# Design review: a nanobody against an archaeal Roadblock/LAMTOR2 domain-containing protein

Target sequence: MIEAALRTLTSTEEVQTVHFLEKDGFVIYAHGEEPVEEATTNMTRWQTLIETAEEKAMITLVMEHGYVILHPVGTRMLVVKCNRMANLGAIRTAIREVHWPA

Starting nanobody: EVQLVESGGGLVQPGGSLRLSCAASGFTISSYIMSWVRQAPGKGLEWIGRIRSDGSTGYNPSLKSLVTISRDNSKNTLYLQMNSLRAEDTATYYCAKILVGYEGGFPIYIIDYWGQGTTVTVSS

Folding the sequences together gives this model.
Amino acid sequence: MIEAALRTLTSTEEVQTVHFLEKDGFVIYAHGEEPVEEATTNMTRWQTLIETAEEKAMITLVMEHGYVILHPVGTRMLVVKCNRMANLGAIRTAIREVHWPA
Amino acid sequence: EVQLVESGGGLVQPGGSLRLSCAASGFTISSYIMSWVRQAPGKGLEWIGRIRSDGSTGYNPSLKSLVTISRDNSKNTLYLQMNSLRAEDTATYYCAKILVGYEGGFPIYIIDYWGQGTTVTVSS
């Protein structure tokens, strides 16, 4: 199950939201208090940013109130928002170590 | 110490052209991937394109025919040329520095410096 695969992330105190999205913006999984409609509305913009990472790189955005981490998973995208207290290296490692269901 | 200052925004008529500038200080722009992004009122960030240290460019496919990114290394300044502007191009435009790193052999991109932005309004 997607929820079980993401439990390390969703149980981390500094992680505010976790969204797992299809290429067209359909929300496969959501955790946290951010409105799902906002994530869906902006999906094409996030997808474009991911596609410019020619090596399927994980992208970290440094924002005023925290960080947004974008990770491509095949044609899908994992979006993790966390506060400024987050250990980014640990968060990025947890993202890489997710066992995605087949 | 790192600063990015965007300029050149303003009011422009539909069909018009505009060149934006991003003056960088505190680092050498030719040593990094530099990028333009924009944010329309009430919308999320939209990536426009990038220029790599070797001068090669890449663009958002939906904007590719409308924009050109260039730089002047002697002025440490990044440029965005925009043509055939339409109302949907109304936005605040930002330049950004992209740091490329590796963690455990995997590439990461960090976008950690943004300018204050310059606002482009396209209206008749």
């Amino acid at each position: 199950m997607i929820e079980a695969a993401l439990r390390t992330l969703t149980s981390t105190e500094e992680v505010q939201t976790v969204h797992f999205l299809e290429k067209d913006g359909f929300v496969i999984y959501a955790h946290g208090e951010e409105p799902v409609e906002e994530a869906t509305t902006n999906m094409t913009r996030w997808q474009t940013l991911i596609e410019t990472a020619e090596e399927k790189a994980m992208i970290t955005l440094v924002m005023e109130h925290g960080y947004v981490i974008l990770h491509p998973v095949g044609t899908r995208m994992l979006v993790v928002k966390c506060n400024r207290m987050a250990n980014l290296g640990a968060i990025r490692t947890a993202i890489r170590e997710v066992h995605w269901p087949a | 110490e790192v600063q990015l200052v965007e300029s050149g925004g303003g009011l422009v008529q539909p069909g018009g052209s505009l060149r934006l500038s991003c003056a960088a200080s505190g680092f050498t722009i030719s040593s990094y991937i530099m990028s333009w992004v924009r944010q329309a009122p009430g919308k999320g960030l939209e990536w426009i394109g990038r220029i790599r240290s070797d001068g090669s460019t890449g663009y958002n496919p939906s904007l590719k025919s409308l924009v050109t990114i260039s730089r002047d290394n002697s002025k440490n300044t990044l440029y965005l040329q925009m043509n055939s502007l339409r109302a949907e191009d109304t936005a605040t435009y930002y330049c950004a520095k992209i740091l490329v790193g590796y963690e455990g052999g995997f590439p990461i991109y960090i976008i950690d410096y943004w300018g204050q932005g310059t606002t482009v309004t396209v209206s008749s």

The target site comprised a strand from Met58 to Met63, the preceding loop with acidic Glu54 and Glu55, a helix bearing Trp46 and Leu49, and another presenting Arg92 and Arg96. The nanobody's CDR3 paired with the strand through backbone hydrogen bonds and reached the arginines, while CDR2 faced the acidic loop and the framework rested against the first of these helices.

Residues are numbered sequentially along each chain, not by an antibody scheme. All structures and binding outcomes were computed, so experiments could tell a different story.

## 1. P107I

With P107I, the nanobody was expected to be a weaker binder than the starting design, which remained the current lead. Pro107 in CDR3 had rested against target Glu55 and Ala57, with a backbone hydrogen bond to Met58. The variant could not be placed reliably, so its contacts are unknown. Proline's rigid ring may have shaped CDR3 for its approach to the strand.

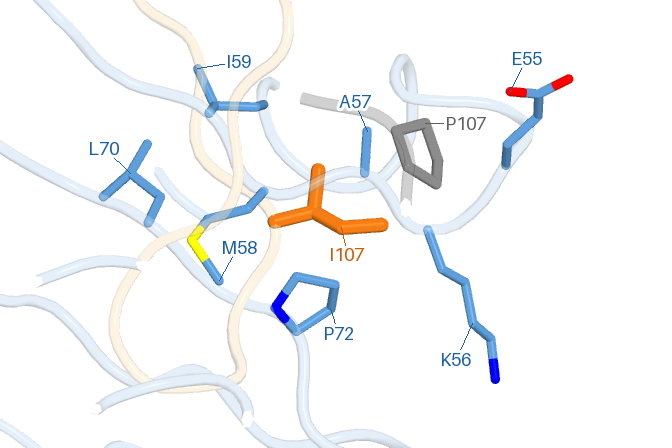
P107I is laid onto the earlier design's pose, with the old side chain gray, the new one orange, and target residues including Glu55, Ala57 and Met58 blue. The close-ups each come from a single predicted structure, whose polar contacts are dashed; the text follows the consensus of the predictions, so the two can differ.

## 2. I29F+I111F

The I29F+I111F variant was expected to be a much stronger binder and became the current lead. In CDR3, Phe111 kept isoleucine's backbone hydrogen bonds to target Thr60 and Val62 and its contacts with Ile59 and Leu61, while also reaching Leu49. Framework Val37 and Trp47 gained contact with target Trp46.

The larger ring plausibly filled the hydrophobic space between strand and helix. Position 29 in CDR1 had no steady target contact before or after, although this pair alone could not separate the two mutations' effects.

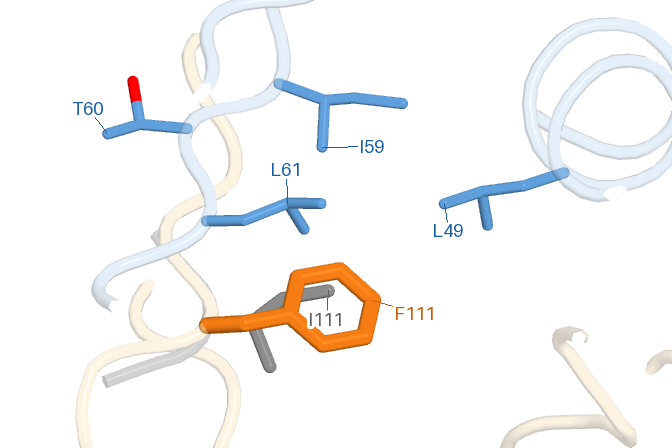
I111F is shown with target Leu49, Ile59, Thr60 and Leu61.

## 3. F111L

F111L was expected to give a weaker binder than the current lead and was not kept. Leu111 preserved the backbone pairing and still touched target Leu61, but it lost Leu49 and Ile59. Binder Val37 and Trp47 also parted from target Trp46. In this setting, the smaller side chain seemed less able to span the hydrophobic patch.

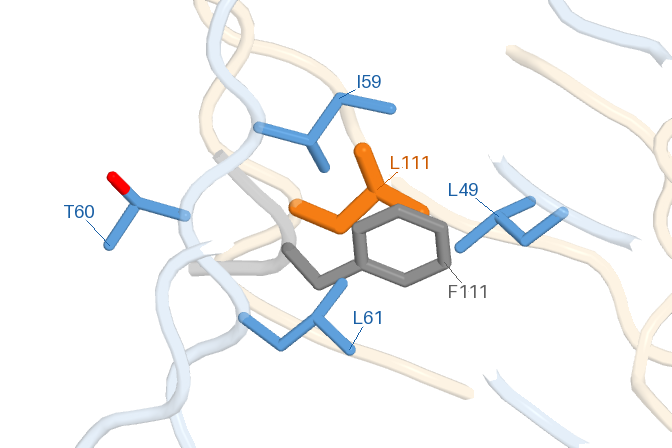
F111L is shown beside target Leu49, Ile59, Thr60 and Leu61.

## 4. G104N

Predicted binding was about the same with G104N, so the current lead stood. Gly104 in CDR3 had only grazed target Arg96, and asparagine found no steady partner. Binder Val37 and Trp47 again lost target Trp46, which suggests that these contacts were not decisive by themselves.

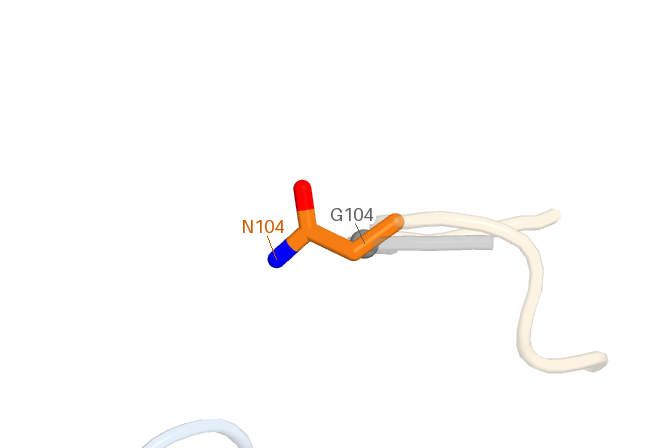
G104N is shown with no target residue near enough to be drawn.

## 5. F111I

The reversion F111I was expected to produce a weaker binder, and Phe111 stayed. Isoleucine retained the backbone pairing and target Leu61 but lost Leu49 and Ile59. The nanobody shifted, and its Trp114 lost a hydrogen bond to the backbone of target Val62. Because Phe29 was still present, this comparison isolated a benefit from Phe111 in this background.

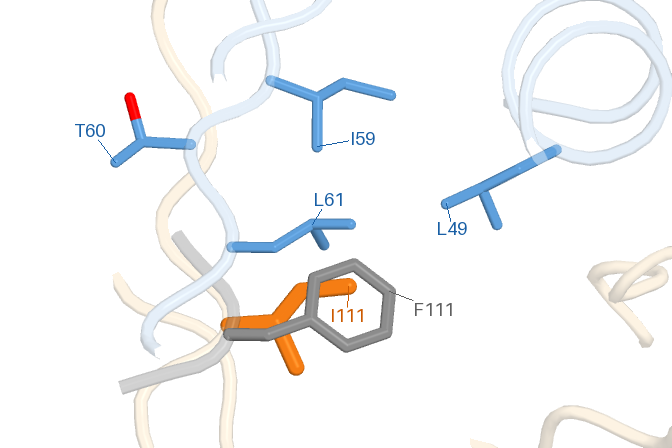
F111I is shown with target Leu49, Ile59, Thr60 and Leu61.

## 6. F106R+D112N

A much weaker binder was expected from F106R+D112N, and neither mutation was kept. In the current lead, CDR3 Phe106 lay against target Arg96, while Asp112 only brushed target Val62. No dependable binding arrangement emerged for the variant. Placing one arginine beside another may have caused repulsion, but the removal of the charge at binder position 112 could also have contributed.

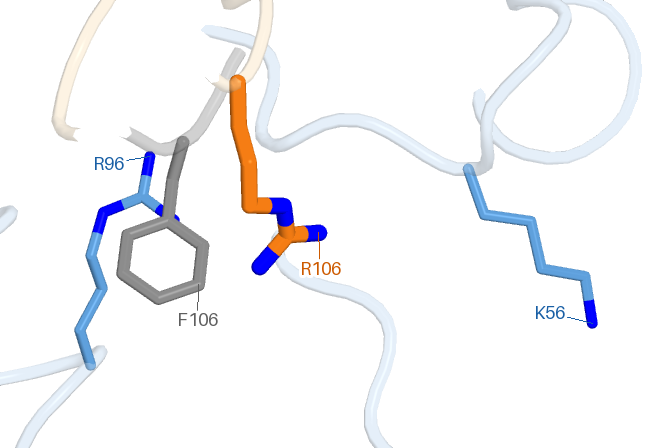
F106R is shown near target Lys56 and Arg96.

## 7. Y109E

Y109E was expected to make a much stronger binder, and this variant became the current lead. Tyr109 in CDR3 had leaned on target Ala57. Glutamate kept the backbone pairing with target Met58 and Thr60, touched Ala53, and accepted a hydrogen bond from the Glu54 backbone. Nearby, binder Arg50 gained contact with target Ala53 and a hydrogen bond to the Thr52 backbone, and binder Ile33 met target Glu54.

Charge alone would argue against a glutamate so close to target Glu54. The new hydrogen bonds probably outweighed that cost, perhaps helped by the positive charges of binder Arg50 and Arg52.

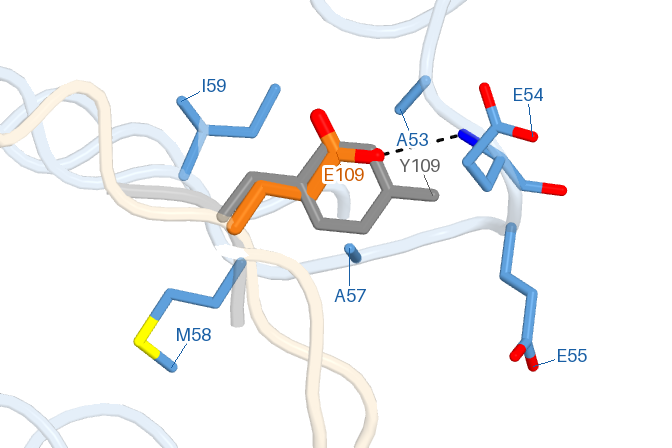
Y109E is shown with target residues including Ala53, Glu54, Ala57 and Met58.

## 8. Y102M+F106L

The pair Y102M+F106L was expected to yield a weaker binder and was dropped. Tyr102 in CDR3 had lain against target Glu55 and hydrogen-bonded to it, whereas methionine, lacking the hydroxyl, made no steady contact. Binder Leu106 still touched target Arg96 and added Met58. The lost tyrosine interaction was the more obvious explanation, but neither mutation was tested alone.

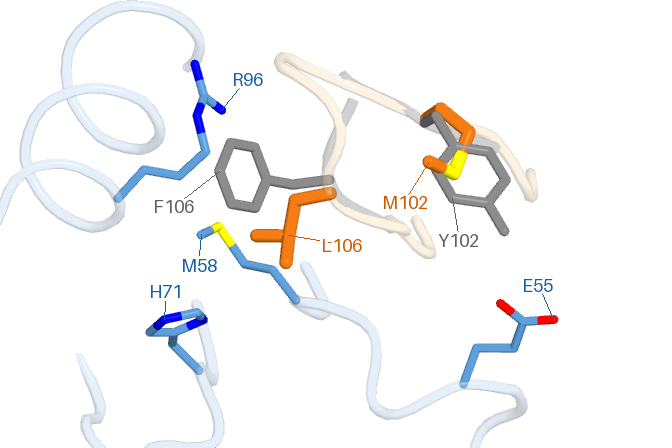
Y102M and F106L are shown with target Glu55, Met58, His71 and Arg96.

## 9. Y59K+E103Y

With Y59K+E103Y, a much weaker binder was expected, leaving the current lead in place. Glu103 in CDR3 had formed salt bridges with target Arg92 and Arg96, while Tyr59 in CDR2 had only marginal contact with target Thr52. The variant's position on the target was uncertain. A neutral tyrosine cannot replace those salt bridges, which may explain the result, though Lys59 could share the blame.

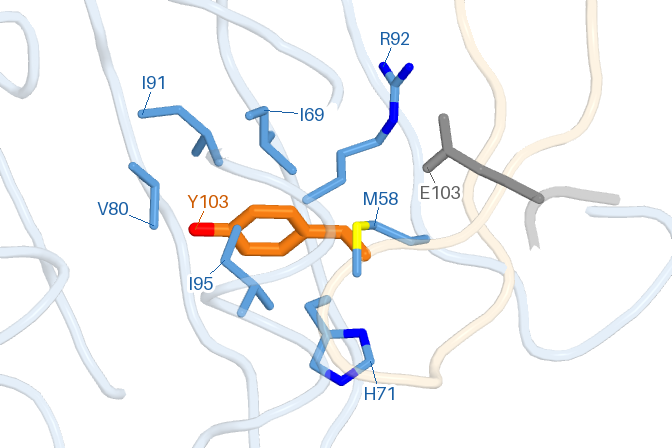
E103Y is laid onto the earlier design's pose among target residues including Met58, His71, Arg92 and Ile95.

## 10. R50Y+I110F

R50Y+I110F was expected to be a much weaker binder and was not carried forward. Arg50 in CDR2 had engaged the target's Thr52 backbone, Ala53 and the charge of Glu54, and Ile110 in CDR3 had sat against target Thr60. The prediction did not settle on a trustworthy complex. Losing the arginine's polar network, crowding the paired strand with a ring, or both could have been responsible.

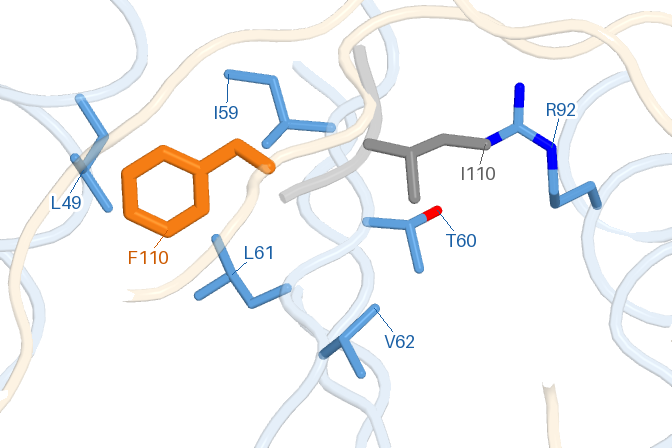
I110F is shown with target Leu49, Ile59 through Val62, and Arg92.

## 11. I108L

I108L left expected binding essentially unchanged and was not adopted. Ile108 in CDR3 had skimmed target Ala57 and Met58, whereas leucine settled against Met58 and Arg92. Binder Arg50 lost its contact with target Ala53. The position appeared to tolerate either aliphatic shape, with no net reward for the closer fit.

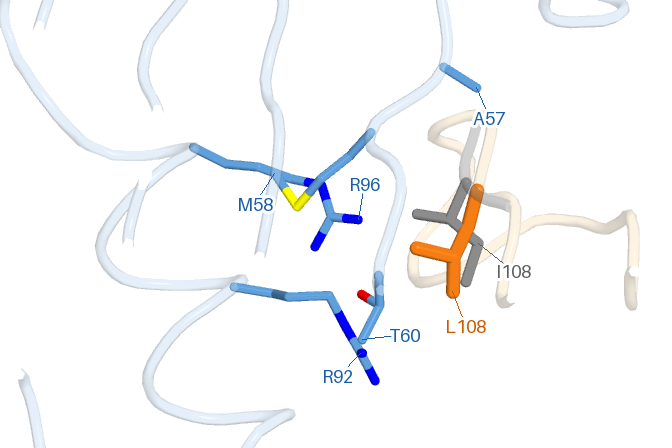
I108L is shown with target Ala57, Met58, Thr60, Arg92 and Arg96.

## 12. E103Q

The E103Q variant was expected to be a weaker binder, so Glu103 was retained. Glutamine traded the salt bridges to target Arg92 and Arg96 for hydrogen bonds involving Gly89, Arg92, Thr93 and Arg96. Elsewhere, binder Arg50 lost its salt bridge to target Glu54. Since glutamine is nearly the same size as glutamate, the result pointed to the negative charge as the useful feature.

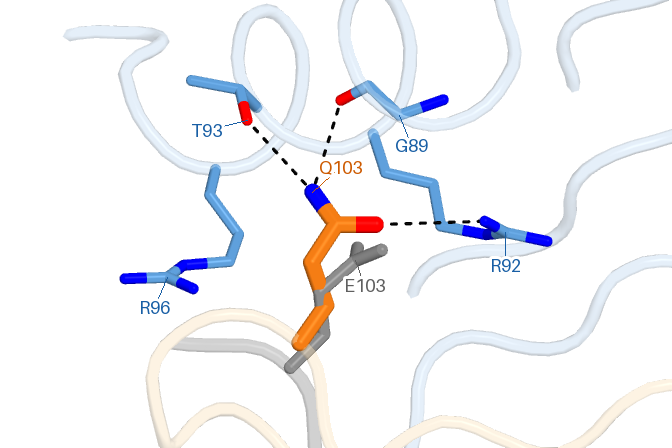
E103Q is shown with target Gly89, Arg92, Thr93 and Arg96.

## 13. R52H+E109K

A weaker binder was expected from R52H+E109K, and the current lead was unchanged. Arg52 in CDR2 had formed a salt bridge with target Glu54, but histidine made no lasting contact. Binder Lys109 kept the strand pairing and touched target Ala57, giving up Ala53 and the hydrogen bond to the Glu54 backbone. Despite its complementary charge, lysine formed no salt bridge with the acidic loop. Either mutation could account for the decline.

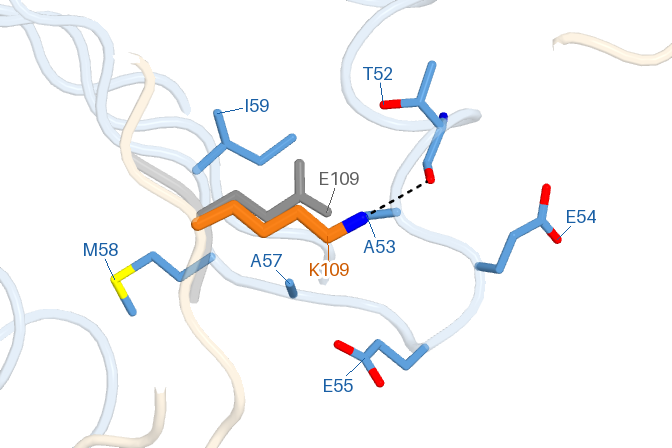
E109K is shown with target residues including Ala53, Glu54, Glu55 and Ala57.

## 14. E109V

E109V was expected to give a weaker binder and was set aside. Valine maintained the backbone pairing with target Met58 and Thr60 but lost Ala53 and the hydrogen bond to Glu54. The nanobody moved, and its Arg50 and Ile33 lost the contacts that had arrived with Y109E. Removing the like charge thus brought no net gain, consistent with glutamate anchoring the target loop through its backbone.

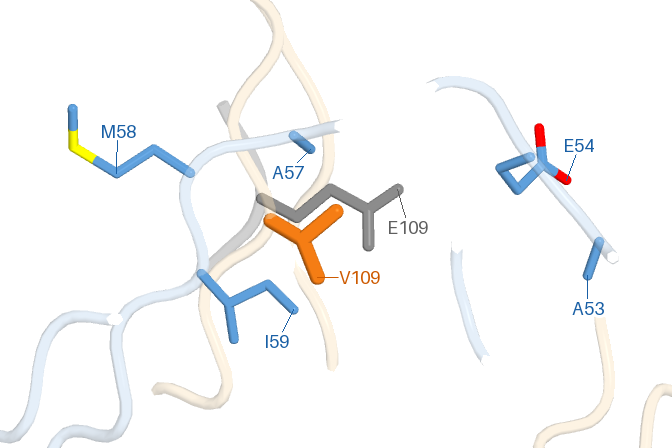
E109V is shown with target Ala53, Glu54, Ala57, Met58 and Ile59.

## 15. I33R

With I33R, the nanobody was expected to be a weaker binder, and Ile33 stayed. This CDR1 position exchanged simple contact with target Glu54 for a salt bridge. However, binder Arg50, Val100 and Tyr102 lost their close fit against target Ala53, Glu54 and Glu55, respectively. With binder Arg50 and Arg52 already serving that glutamate, another arginine may have disturbed more than it added.

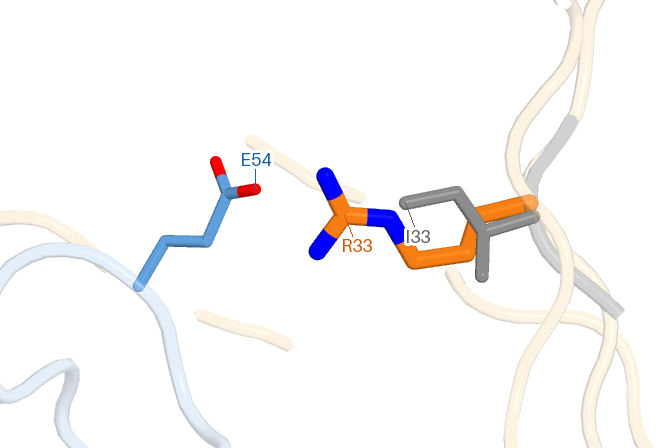
I33R is shown beside target Glu54.

## 16. F111I

F111I, now made alongside Glu109, was expected to bind about as well as the current lead, which kept Phe111. Isoleucine lost target Ile59 but held Leu61, the backbone pairing and, unlike in variant 5, Leu49. Binder Arg50 also gained contacts with target Thr52. The ring's advantage apparently depended on context: with Glu109 holding the target loop, a smaller side chain may have sat well enough to reach the helix.

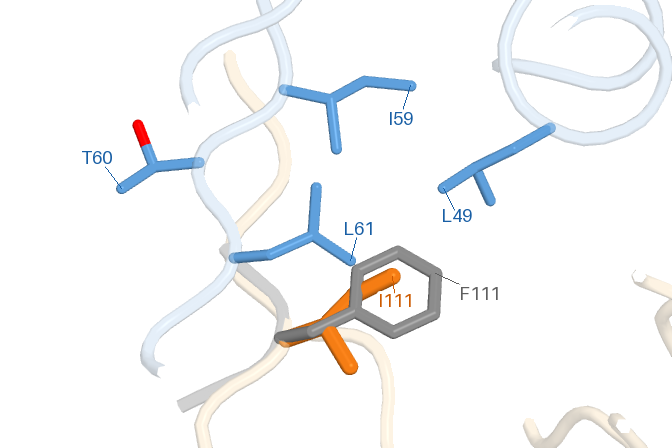
F111I is shown among target Leu49, Ile59, Thr60 and Leu61.

## The final design and what the target wants

The best design was variant 7, carrying I29F+Y109E+I111F. It was expected to be a much stronger binder than the starting nanobody, and its interface was predicted with confidence.

Final sequence: EVQLVESGGGLVQPGGSLRLSCAASGFTFSSYIMSWVRQAPGKGLEWIGRIRSDGSTGYNPSLKSLVTISRDNSKNTLYLQMNSLRAEDTATYYCAKILVGYEGGFPIEIFDYWGQGTTVTVSS

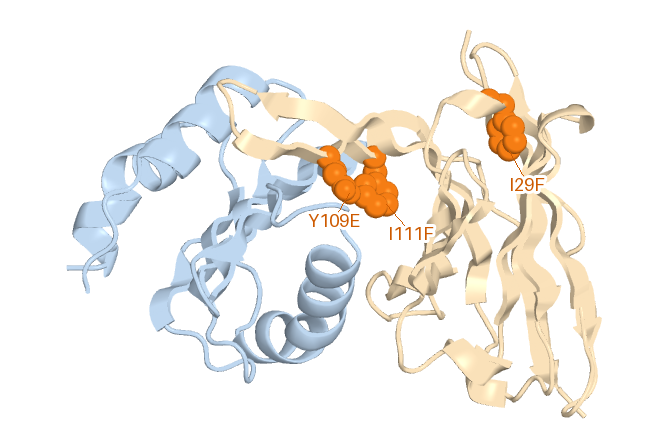
The whole final complex is shown with the target pale blue, the binder pale orange, and the side chains changed by I29F+Y109E+I111F as orange spheres.

The predictions favored a CDR3 whose backbone at positions 107, 109 and 111 paired with target Met58, Thr60 and Val62. Proline was preferred to isoleucine at 107. Position 111 suited a hydrophobic side chain reaching both target Leu49 and Leu61, which phenylalanine did in both backgrounds and isoleucine only alongside Glu109. Framework Trp47 and Trp114 completed this patch, while Phe29 had no demonstrated role.

On the polar flanks, the predictions favored binder Glu109 against the target's Glu54 backbone and binder Glu103 against target Arg92 and Arg96. They also supported keeping binder Arg50, Arg52 and Tyr102 at the acidic loop and nonpolar residues at 106 and 110, although that evidence came only from paired mutations. Positions 104 and 108 tolerated the changes tried.

The changes to avoid, by these predictions, were neutralizing 103, removing the hydrogen-bond acceptor at 109, adding an arginine at 33 and, less certainly, placing a positive charge at 106 or a bulky ring at 110.